Researcher: The target is a DUF1476 domain-containing protein from Azospirillum: MTLFDEREQAFENQFSHDQDLMFRVRVRRDRLAGLWAAGLLGKRGAEAESYARDLVEADVGTAGPHDVMERLSRDLHERGVGLTERQMAKELSRISAEARRQVMAE

The starting binder is a nanobody: EVQLVESGGGLVQPGGSLRLSCVGSGRTSLIFYMGWYRQAPGQEPEFLARISRFGSTKYADSVKGRFTISRDLAKSTVYLQMDYLKPEDTAVYYCNAEDLVYGEEAWGQGTQVTVSS

The predicted pose of the binder on its target:
């Protein structure tokens, strides 16, 4: 393997590792957001985990970031949870930061 | 929930090659790692290789340079190309998958690989 080949391989390995990390953060964020919303929806234990799992699976099967936010907003609104869009965005921002911290600590 | 089916095992002469396949079905959307293990009679299971969702690989030292893992993400399929096979590679080969949300594992039924002249 030449030095050029080694550099190209290292570059490709870094992109795969970065994609793996970004996916892990996305999945962790979705799970944490799902659990947070599940609590507000009155779900506990296995019900909360099932809600979060369904949210994560829906996100990884879609193309847009709006699907997660829209689904959470709809579910909370239908249950009568009184969060404003600003309050929702603030909580999801906090959850996103926490997801990054958790994944990076692994 | 996730089902794995291995194929491609068989009898091969020393120095030969085999390609194993493992097809996943069921709730495969959260699978992050797929990989291969083997177990010979009377021995502990041995990790061989794994590949992440985005192609990052890890190999056991015992097979590095001879075995190559690859995947087809769209088909939830992982492959193990085995070259320069030796009698000590004789074992039952198992496919494994792990998800990220719950750390759940799935295992295949195993496929026999026999390296003998």
């Amino acid at each position: 393997m030449t030095l050029f080949d080694e550099r190209e391989q290292a570059f490709e390995n870094q992109f795969s590792h970065d994609q793996d990390l970004m996916f892990r953060v996305r999945v962790r964020r979705d799970r944490l957001a799902g659990l947070w919303a599940a609590g507000l929806l009155g779900k506990r234990g296995a019900e909360a985990e099932s809600y979060a799992r369904d949210l994560v699976e829906a996100d990884v099967g879609t193309a847009g970031p709006h699907d997660v936010m829209e689904r959470l907003s709809r579910d909370l609104h239908e249950r009568g949870v009184g969060l404003t869009e600003r309050q929702m965005a603030k909580e999801l921002s906090r959850i996103s930061a926490e997801a990054r911290r958790q994944v990076m600590a692994e | 929930e996730v089902q794995l089916v291995e194929s491609g095992g068989g009898l091969v002469q020393p120095g030969g090659s085999l390609r194993l396949s493992c097809v996943g079905s069921g709730r495969t959307s959260l699978i992050f790692y797929m990989g291969w293990y083997r177990q010979a009679p009377g021995q502990e299971p041995e990790f061989l290789a794994r590949i992440s969702r985005f192609g990052s690989t890890k190999y056991a030292d015992s097979v590095k340079g001879r075995f190559t893992i690859s995947r087809d993400l769209a088909k939830s399929t992982v492959y193990l190309q085995m070259d320069y096979l030796k009698p000590e590679d004789t074992a039952v080969y198992y496919c494994n998958a792990e998800d990220l949300v719950y750390g759940e594992e799935a295992w295949g039924q195993g496929t026999q690989v026999t390296v003998s002249s």

Where do they meet?

Modeller: On target helices spanning S16 to R31 and E49 to G61. Numbering runs sequentially along each chain, without an antibody scheme. Every structure and binding effect here is computed rather than measured.

In the binder's CDR1, R27 forms salt bridges with target D54 and E57, L30 rests against target R53, V56 and E57, and F32 covers target D20, F23 and R24. CDR2 hydrogen-bonds to target S16 and D20. CDR3 lies along target F23, R24, V27 and R31 and reaches E49 and R53.

Researcher: Is binding preserved, improved or reduced following R53V and F54E in the binder's CDR2?

Modeller: Greatly reduced, in the prediction. Binder R53 and F54 both lean on target F23, with F54 also against target Q19 and D20. The variant has no reliable pose. Replacing a ring with an acid beside D20 could bring repulsion, but neither substitution is tested alone.

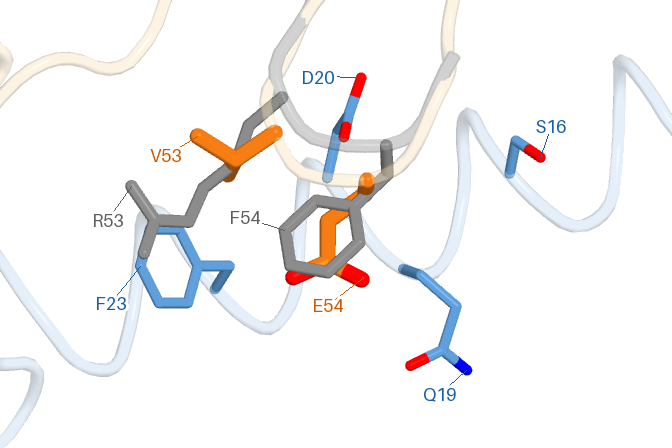
F54E and R53V near target S16, Q19, D20 and F23, with old side chains gray, new ones orange and target residues blue. Dashes in these pictures mark polar contacts in a single prediction; some don't hold up in repeat predictions, and the text doesn't count them.

Researcher: Is Y102Q, in CDR3, worth pursuing?

Modeller: Not for binding, which is predicted to be about unchanged. Glutamine keeps a hydrogen bond to target E49 but loses tyrosine's bond to that residue's backbone and its packing against target R53. New packing elsewhere, including binder V101 on target V56, may compensate. The starting design remains the incumbent, the best so far.

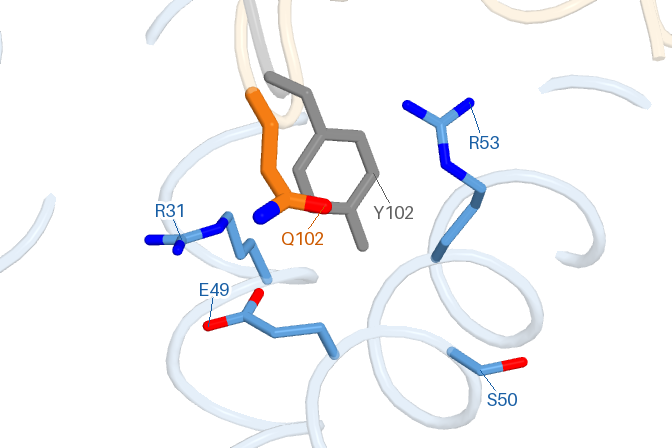
Y102Q beside target R31, E49, S50 and R53.

Researcher: Would F54G with L100I strengthen the binder's grip?

Modeller: Yes, the modelled grip strengthens, and this becomes the incumbent. Glycine gives up the ring's packing but keeps the hydrogen bonds to target S16 and D20, which come from the binder's backbone. In CDR3, isoleucine retains leucine's contacts with target F23 and R24 and adds V27. That nonpolar contact may help, though this step cannot separate the substitutions.

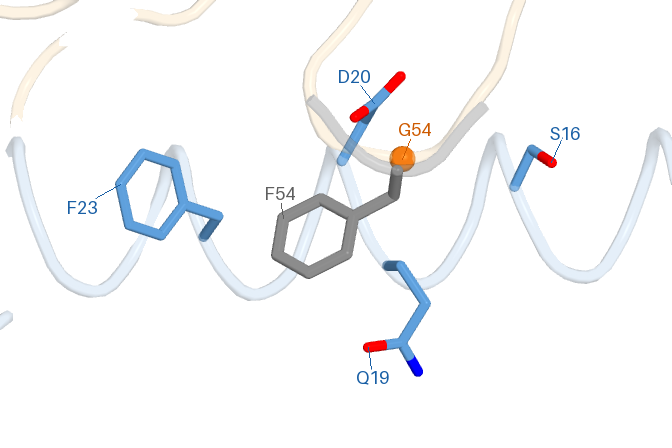
F54G beside target S16, Q19, D20 and F23.

Researcher: Would S52V count as an affinity-maturing change?

Modeller: No, it severely erodes predicted affinity. S52 in the binder's CDR2 hydrogen-bonds to target D20, and with valine no dependable complex emerges. Valine has no hydroxyl to offer the carboxylate, which probably contributes to the loss.

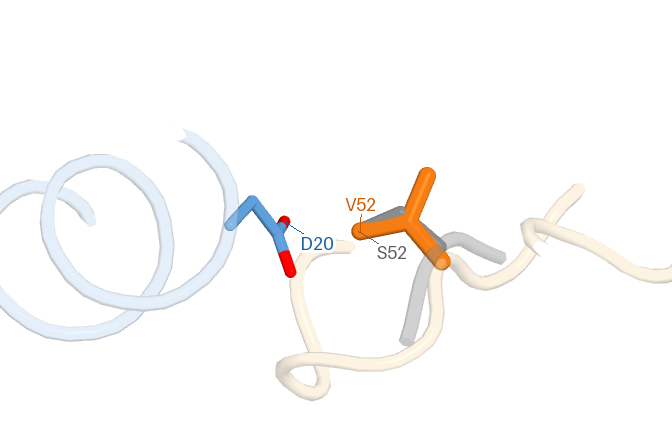
S52V beside target D20.

Researcher: How does binding respond to S29Y with S52Y?

Modeller: It is predicted to fall. Position 29 in CDR1 only grazes the target with either residue, while Y52 loses the hydrogen bond to target D20. CDR2 gains contacts around target N13, S16 and H17, but CDR1 loses several, including the salt bridge from binder R27 to target D54. The added bulk may shift the binder.

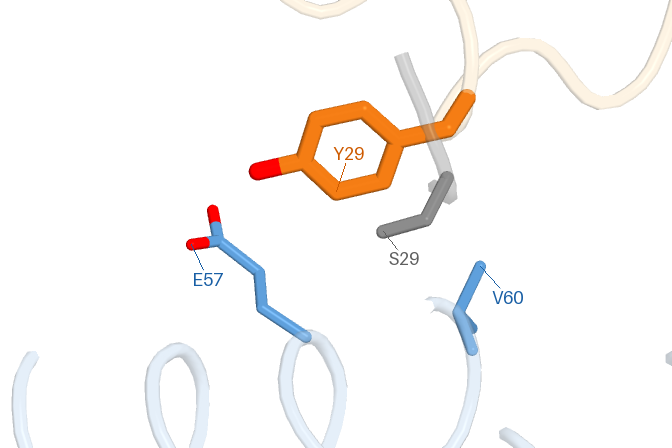
S29Y near target E57 and V60.

Researcher: Is a variant with S56D, D99T and I100L worth pursuing?

Modeller: No, it is expected to bind worse. D56 in CDR2 puts a negative charge near target D20, and T99 in CDR3 gives up the salt bridge to target R53. Leucine meets the same target residues as isoleucine here, so the charge changes are the likelier causes.

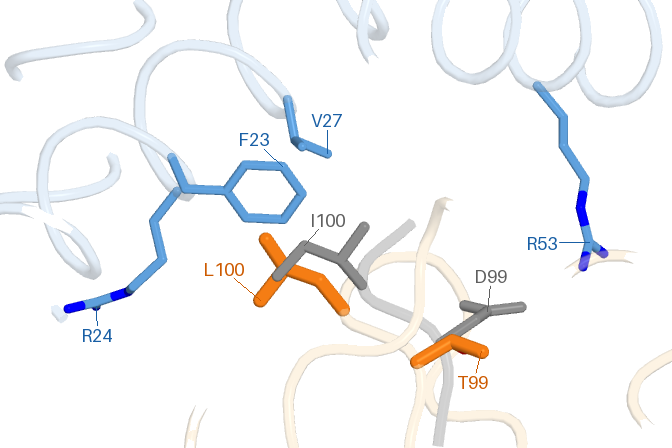
I100L and D99T with target F23, R24, V27 and R53.

Researcher: Would L30G and F32D tighten the hold on the target?

Modeller: No, the computed hold is far weaker, and the binder cannot be placed with confidence. Glycine removes the side chain lying on target R53, V56 and E57, while aspartate replaces a ring with an acid near target D20 and F23. CDR1 plausibly loses its footing on both helices.

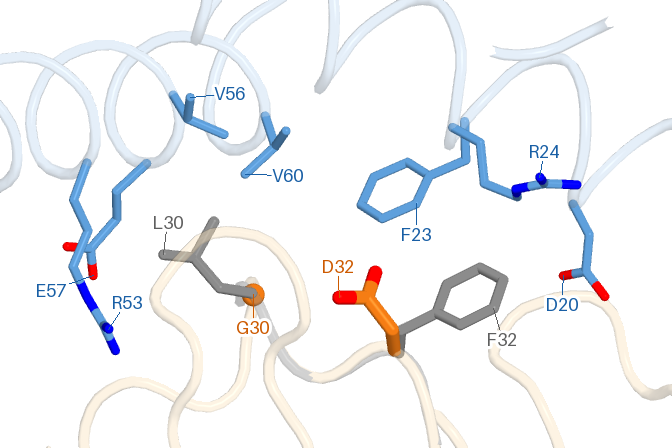
F32D and L30G, laid onto the earlier design's pose, with target D20, F23, R24, R53, V56, E57 and V60.

Researcher: Do L30Y, S52N and D99E mature affinity?

Modeller: No, predicted affinity drops sharply. The old residues supply packing around target V56, the hydrogen bond to target D20 and a salt bridge to target R53, respectively. Each replacement is larger and might fit poorly, but with no trustworthy pose the cause stays open.

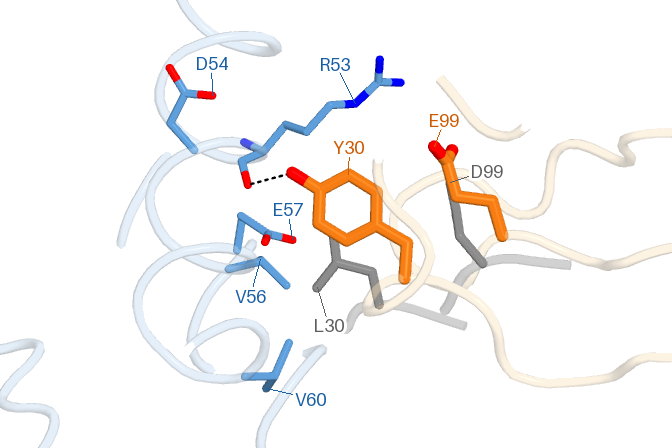
L30Y and D99E with target R53, D54, V56, E57 and V60.

Researcher: Is binding preserved, improved or reduced after G54R?

Modeller: Much reduced, by prediction. Binder G54 bonds through its backbone to target S16 and D20, and the arginine variant finds no settled pose. Although D20 offers an opposite charge, a long charged side chain may suit the neighbouring surface at target F23 poorly.

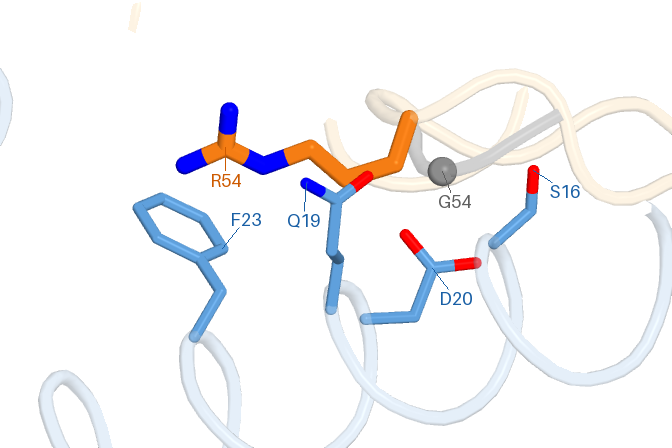
G54R beside target S16, Q19, D20 and F23.

Researcher: Is the combination of S29R, Y102F and E104Q worth taking further?

Modeller: Yes, it is predicted to bind better and becomes the incumbent. Binder R29 reaches the backbone of target E57 with a hydrogen bond that serine lacks. F102, without the hydroxyl, leaves target E49 and lies against target R31, R53 and now V56. Binder L30 also gains target V60. Together these gains apparently outweigh losing the salt bridge from binder E104 to target R53 and the contact of binder I100 with target V27. No single substitution can take the credit.

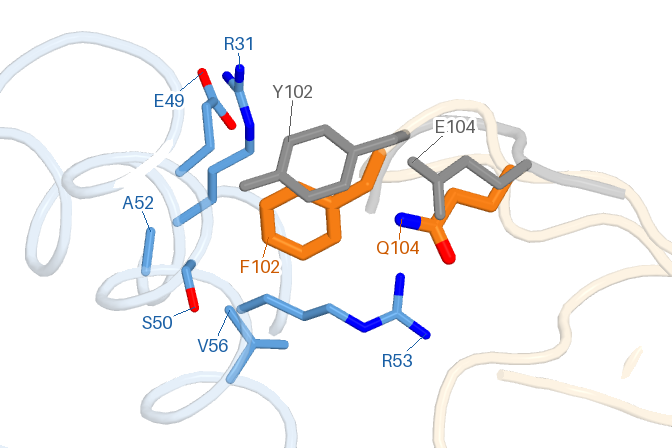
Y102F and E104Q with target R31, E49, S50, A52, R53 and V56.

Researcher: Would L30F, S52K and F102W strengthen the grip?

Modeller: No, they greatly weaken it in the model, leaving no credible pose. Binder L30 and F102 both already touch target V56, so larger residues may crowd that surface. Lysine could pair with target D20 in principle, but is much longer than the serine bonded there.

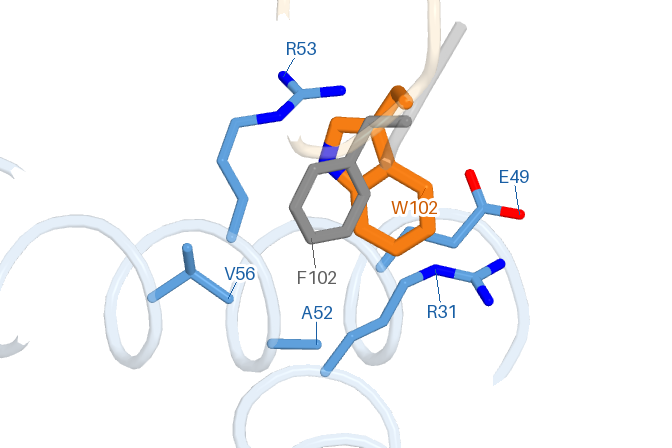
F102W beside target R31, E49, A52, R53 and V56.

Researcher: Would S52A, I100L and F102W together be affinity-maturing?

Modeller: No, computed affinity is far lower. Tryptophan keeps phenylalanine's partners, adding target A52 and a hydrogen bond to target E49, and leucine stays on target R24. Alanine, however, loses the bond to target D20, and binder L30 slips off target V60. Binder S56 picks up a bond to D20, yet the new contacts do not rescue the variant. The missing serine hydroxyl is a suspect, though not isolated.

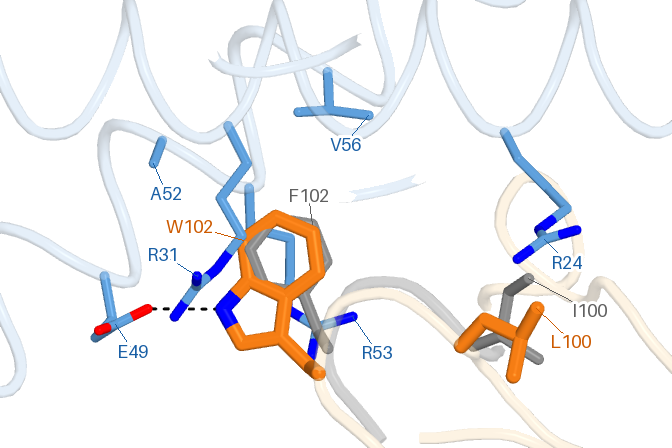
F102W and I100L with target R24, R31, E49, A52, R53 and V56.

Researcher: What happens to binding with F32Q, S52F and F102A?

Modeller: It falls steeply in the prediction. The binder gives up one ring against target D20, F23 and R24, another against target R31, R53 and V56, and the hydroxyl that bonds to D20. Any of these could matter, and there is no reliable structure to distinguish them.

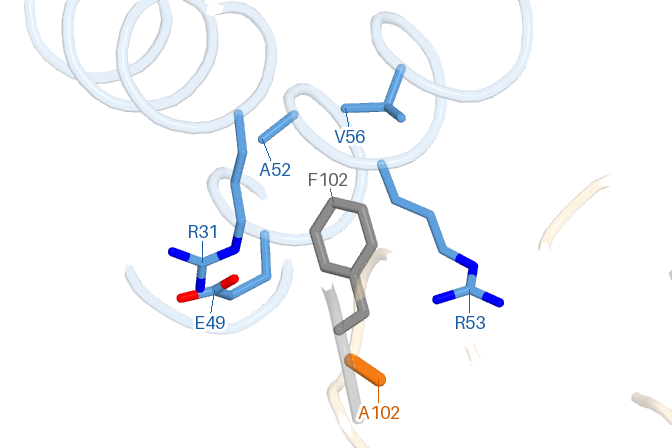
F102A beside target R31, E49, A52, R53 and V56.

Researcher: Is the binder with R29G, F32H and R53Y worth pursuing?

Modeller: No, it is expected to bind far worse. Glycine loses the bond to target E57, and histidine keeps target F23 but not D20 or R24. Binder Y53 still touches F23, as arginine does. In CDR3, D99 loses its salt bridge and F102 leaves target R31 and V56, suggesting that the disturbance spreads across the interface.

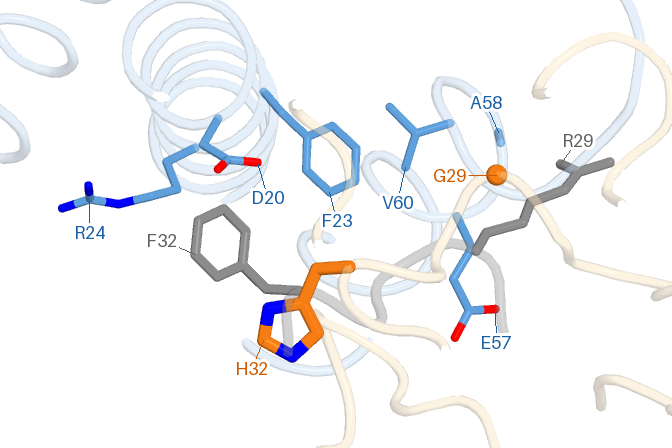
R29G and F32H with target D20, F23, R24, E57, A58 and V60.

Researcher: Would S52T, S56D and Q104T make the grip firmer?

Modeller: No, predicted binding stays roughly where it is, and the incumbent stands. Binder T52 keeps the hydrogen bond to target D20 and packs against it too, consistent with a need for a small hydroxyl-bearing residue. Binder positions 56 and 104 only brush the target, before and after.

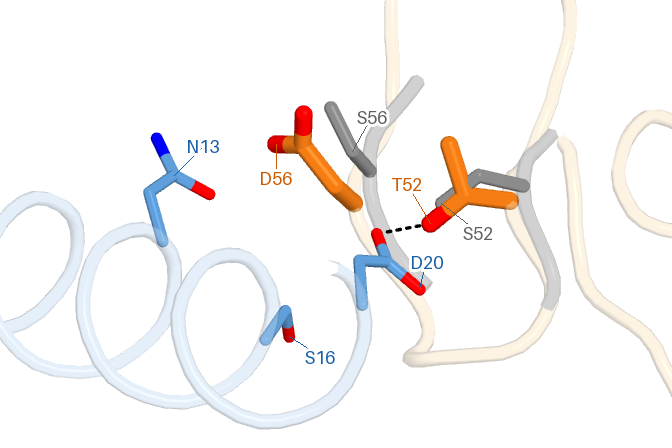
S52T and S56D near target N13, S16 and D20.

Researcher: Is G54Y an affinity-maturing substitution?

Modeller: Yes, it matures predicted affinity and gives a new incumbent. Tyrosine preserves the backbone hydrogen bonds to target S16 and D20 and adds packing on target Q19, D20 and F23. An uncharged ring covering that surface probably explains the gain. The original F54 has the same contacts, so its earlier removal alongside L100I need not mean that rings are unwelcome.

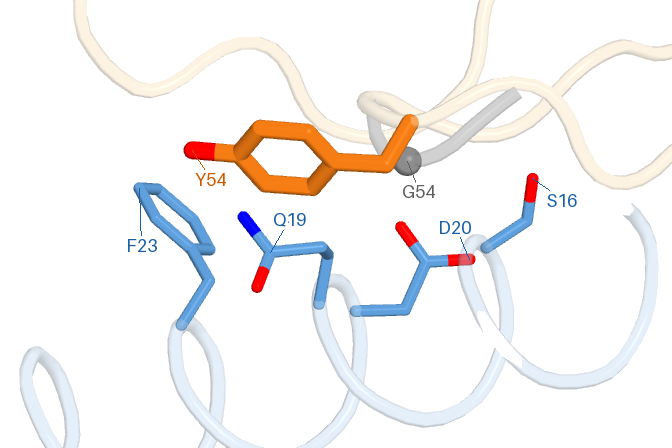
G54Y beside target S16, Q19, D20 and F23.

Researcher: Does F32K preserve, improve or reduce binding?

Modeller: It reduces modelled binding drastically. Phenylalanine sits against target D20, F23 and R24, whereas lysine makes no lasting contact. Nearby, binder R29 loses its bond to target E57 and binder L30 leaves target V60, so the ring may help seat all of CDR1.

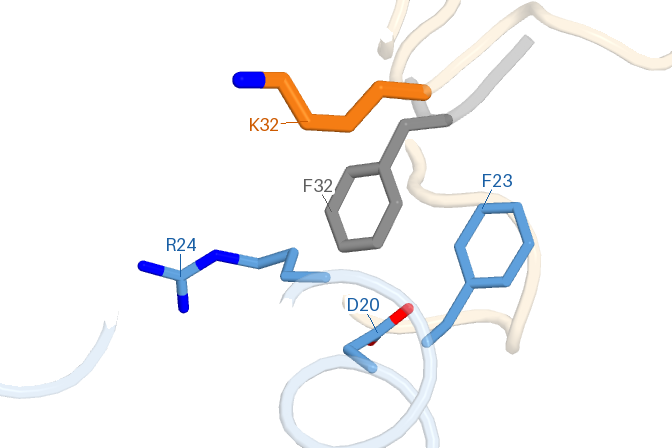
F32K beside target D20, F23 and R24.

Researcher: Is G55D with F102N worth pursuing?

Modeller: No, its predicted binding is far worse. Position 55 in CDR2 skims target S16 either way. Asparagine loses the ring's packing and scarcely reaches target R53, and the bonds from binder R29 to target E57 and binder Y54 to target D20 disappear. Lost packing and a CDR2 backbone deprived of flexible glycine could both contribute.

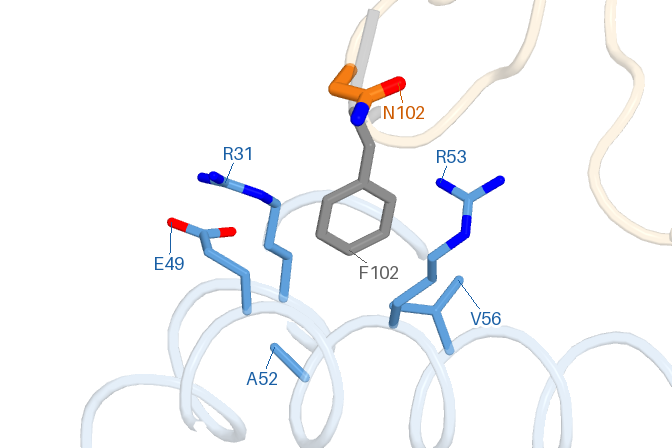
F102N beside target R31, E49, A52, R53 and V56.

Researcher: Which design comes out best overall?

Modeller: The incumbent carrying S29R, F54Y, L100I, Y102F and E104Q relative to the start: EVQLVESGGGLVQPGGSLRLSCVGSGRTRLIFYMGWYRQAPGQEPEFLARISRYGSTKYADSVKGRFTISRDLAKSTVYLQMDYLKPEDTAVYYCNAEDIVFGQEAWGQGTQVTVSS

It is predicted to bind far better than the starting design, with a confidently modelled interface.

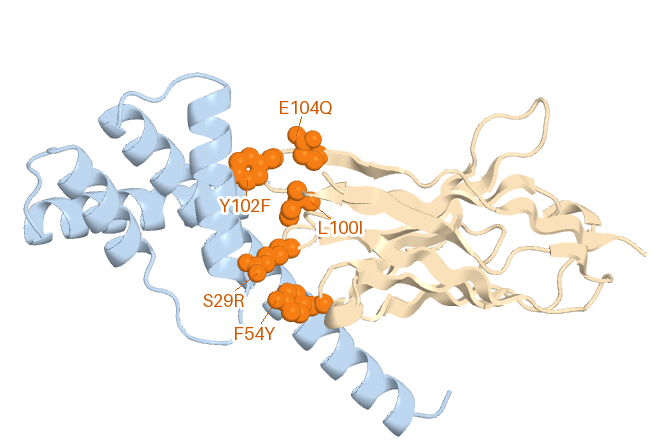
The whole final complex, with the target pale blue, the binder pale orange and side chains that differ from the start as orange spheres.

Researcher: What does this target want from a binder?

Modeller: Around target D20 and F23, the predictions favor a small hydroxyl-bearing residue, serine or threonine, at binder position 52, phenylalanine at 32 and tyrosine at 54. These positions have the clearest evidence, from single substitutions.

Along target V56 to G61, they favor binder L30 and R29. In CDR3, they favor nonpolar I100, V101 and F102 against target R24, V27, R31, R53 and V56. That support comes from contacts and combined steps, and glutamine is tolerated at binder position 102 in the starting design. Target R53 has an acidic partner in the final model, the binder's framework E1, though the bridge from binder E104 appears dispensable.

The predictions argue against charge at binder positions 32 and 54, and against bulk or a missing hydroxyl at 52. More tentatively, they disfavor replacing binder L30 or putting alanine, asparagine or tryptophan at 102.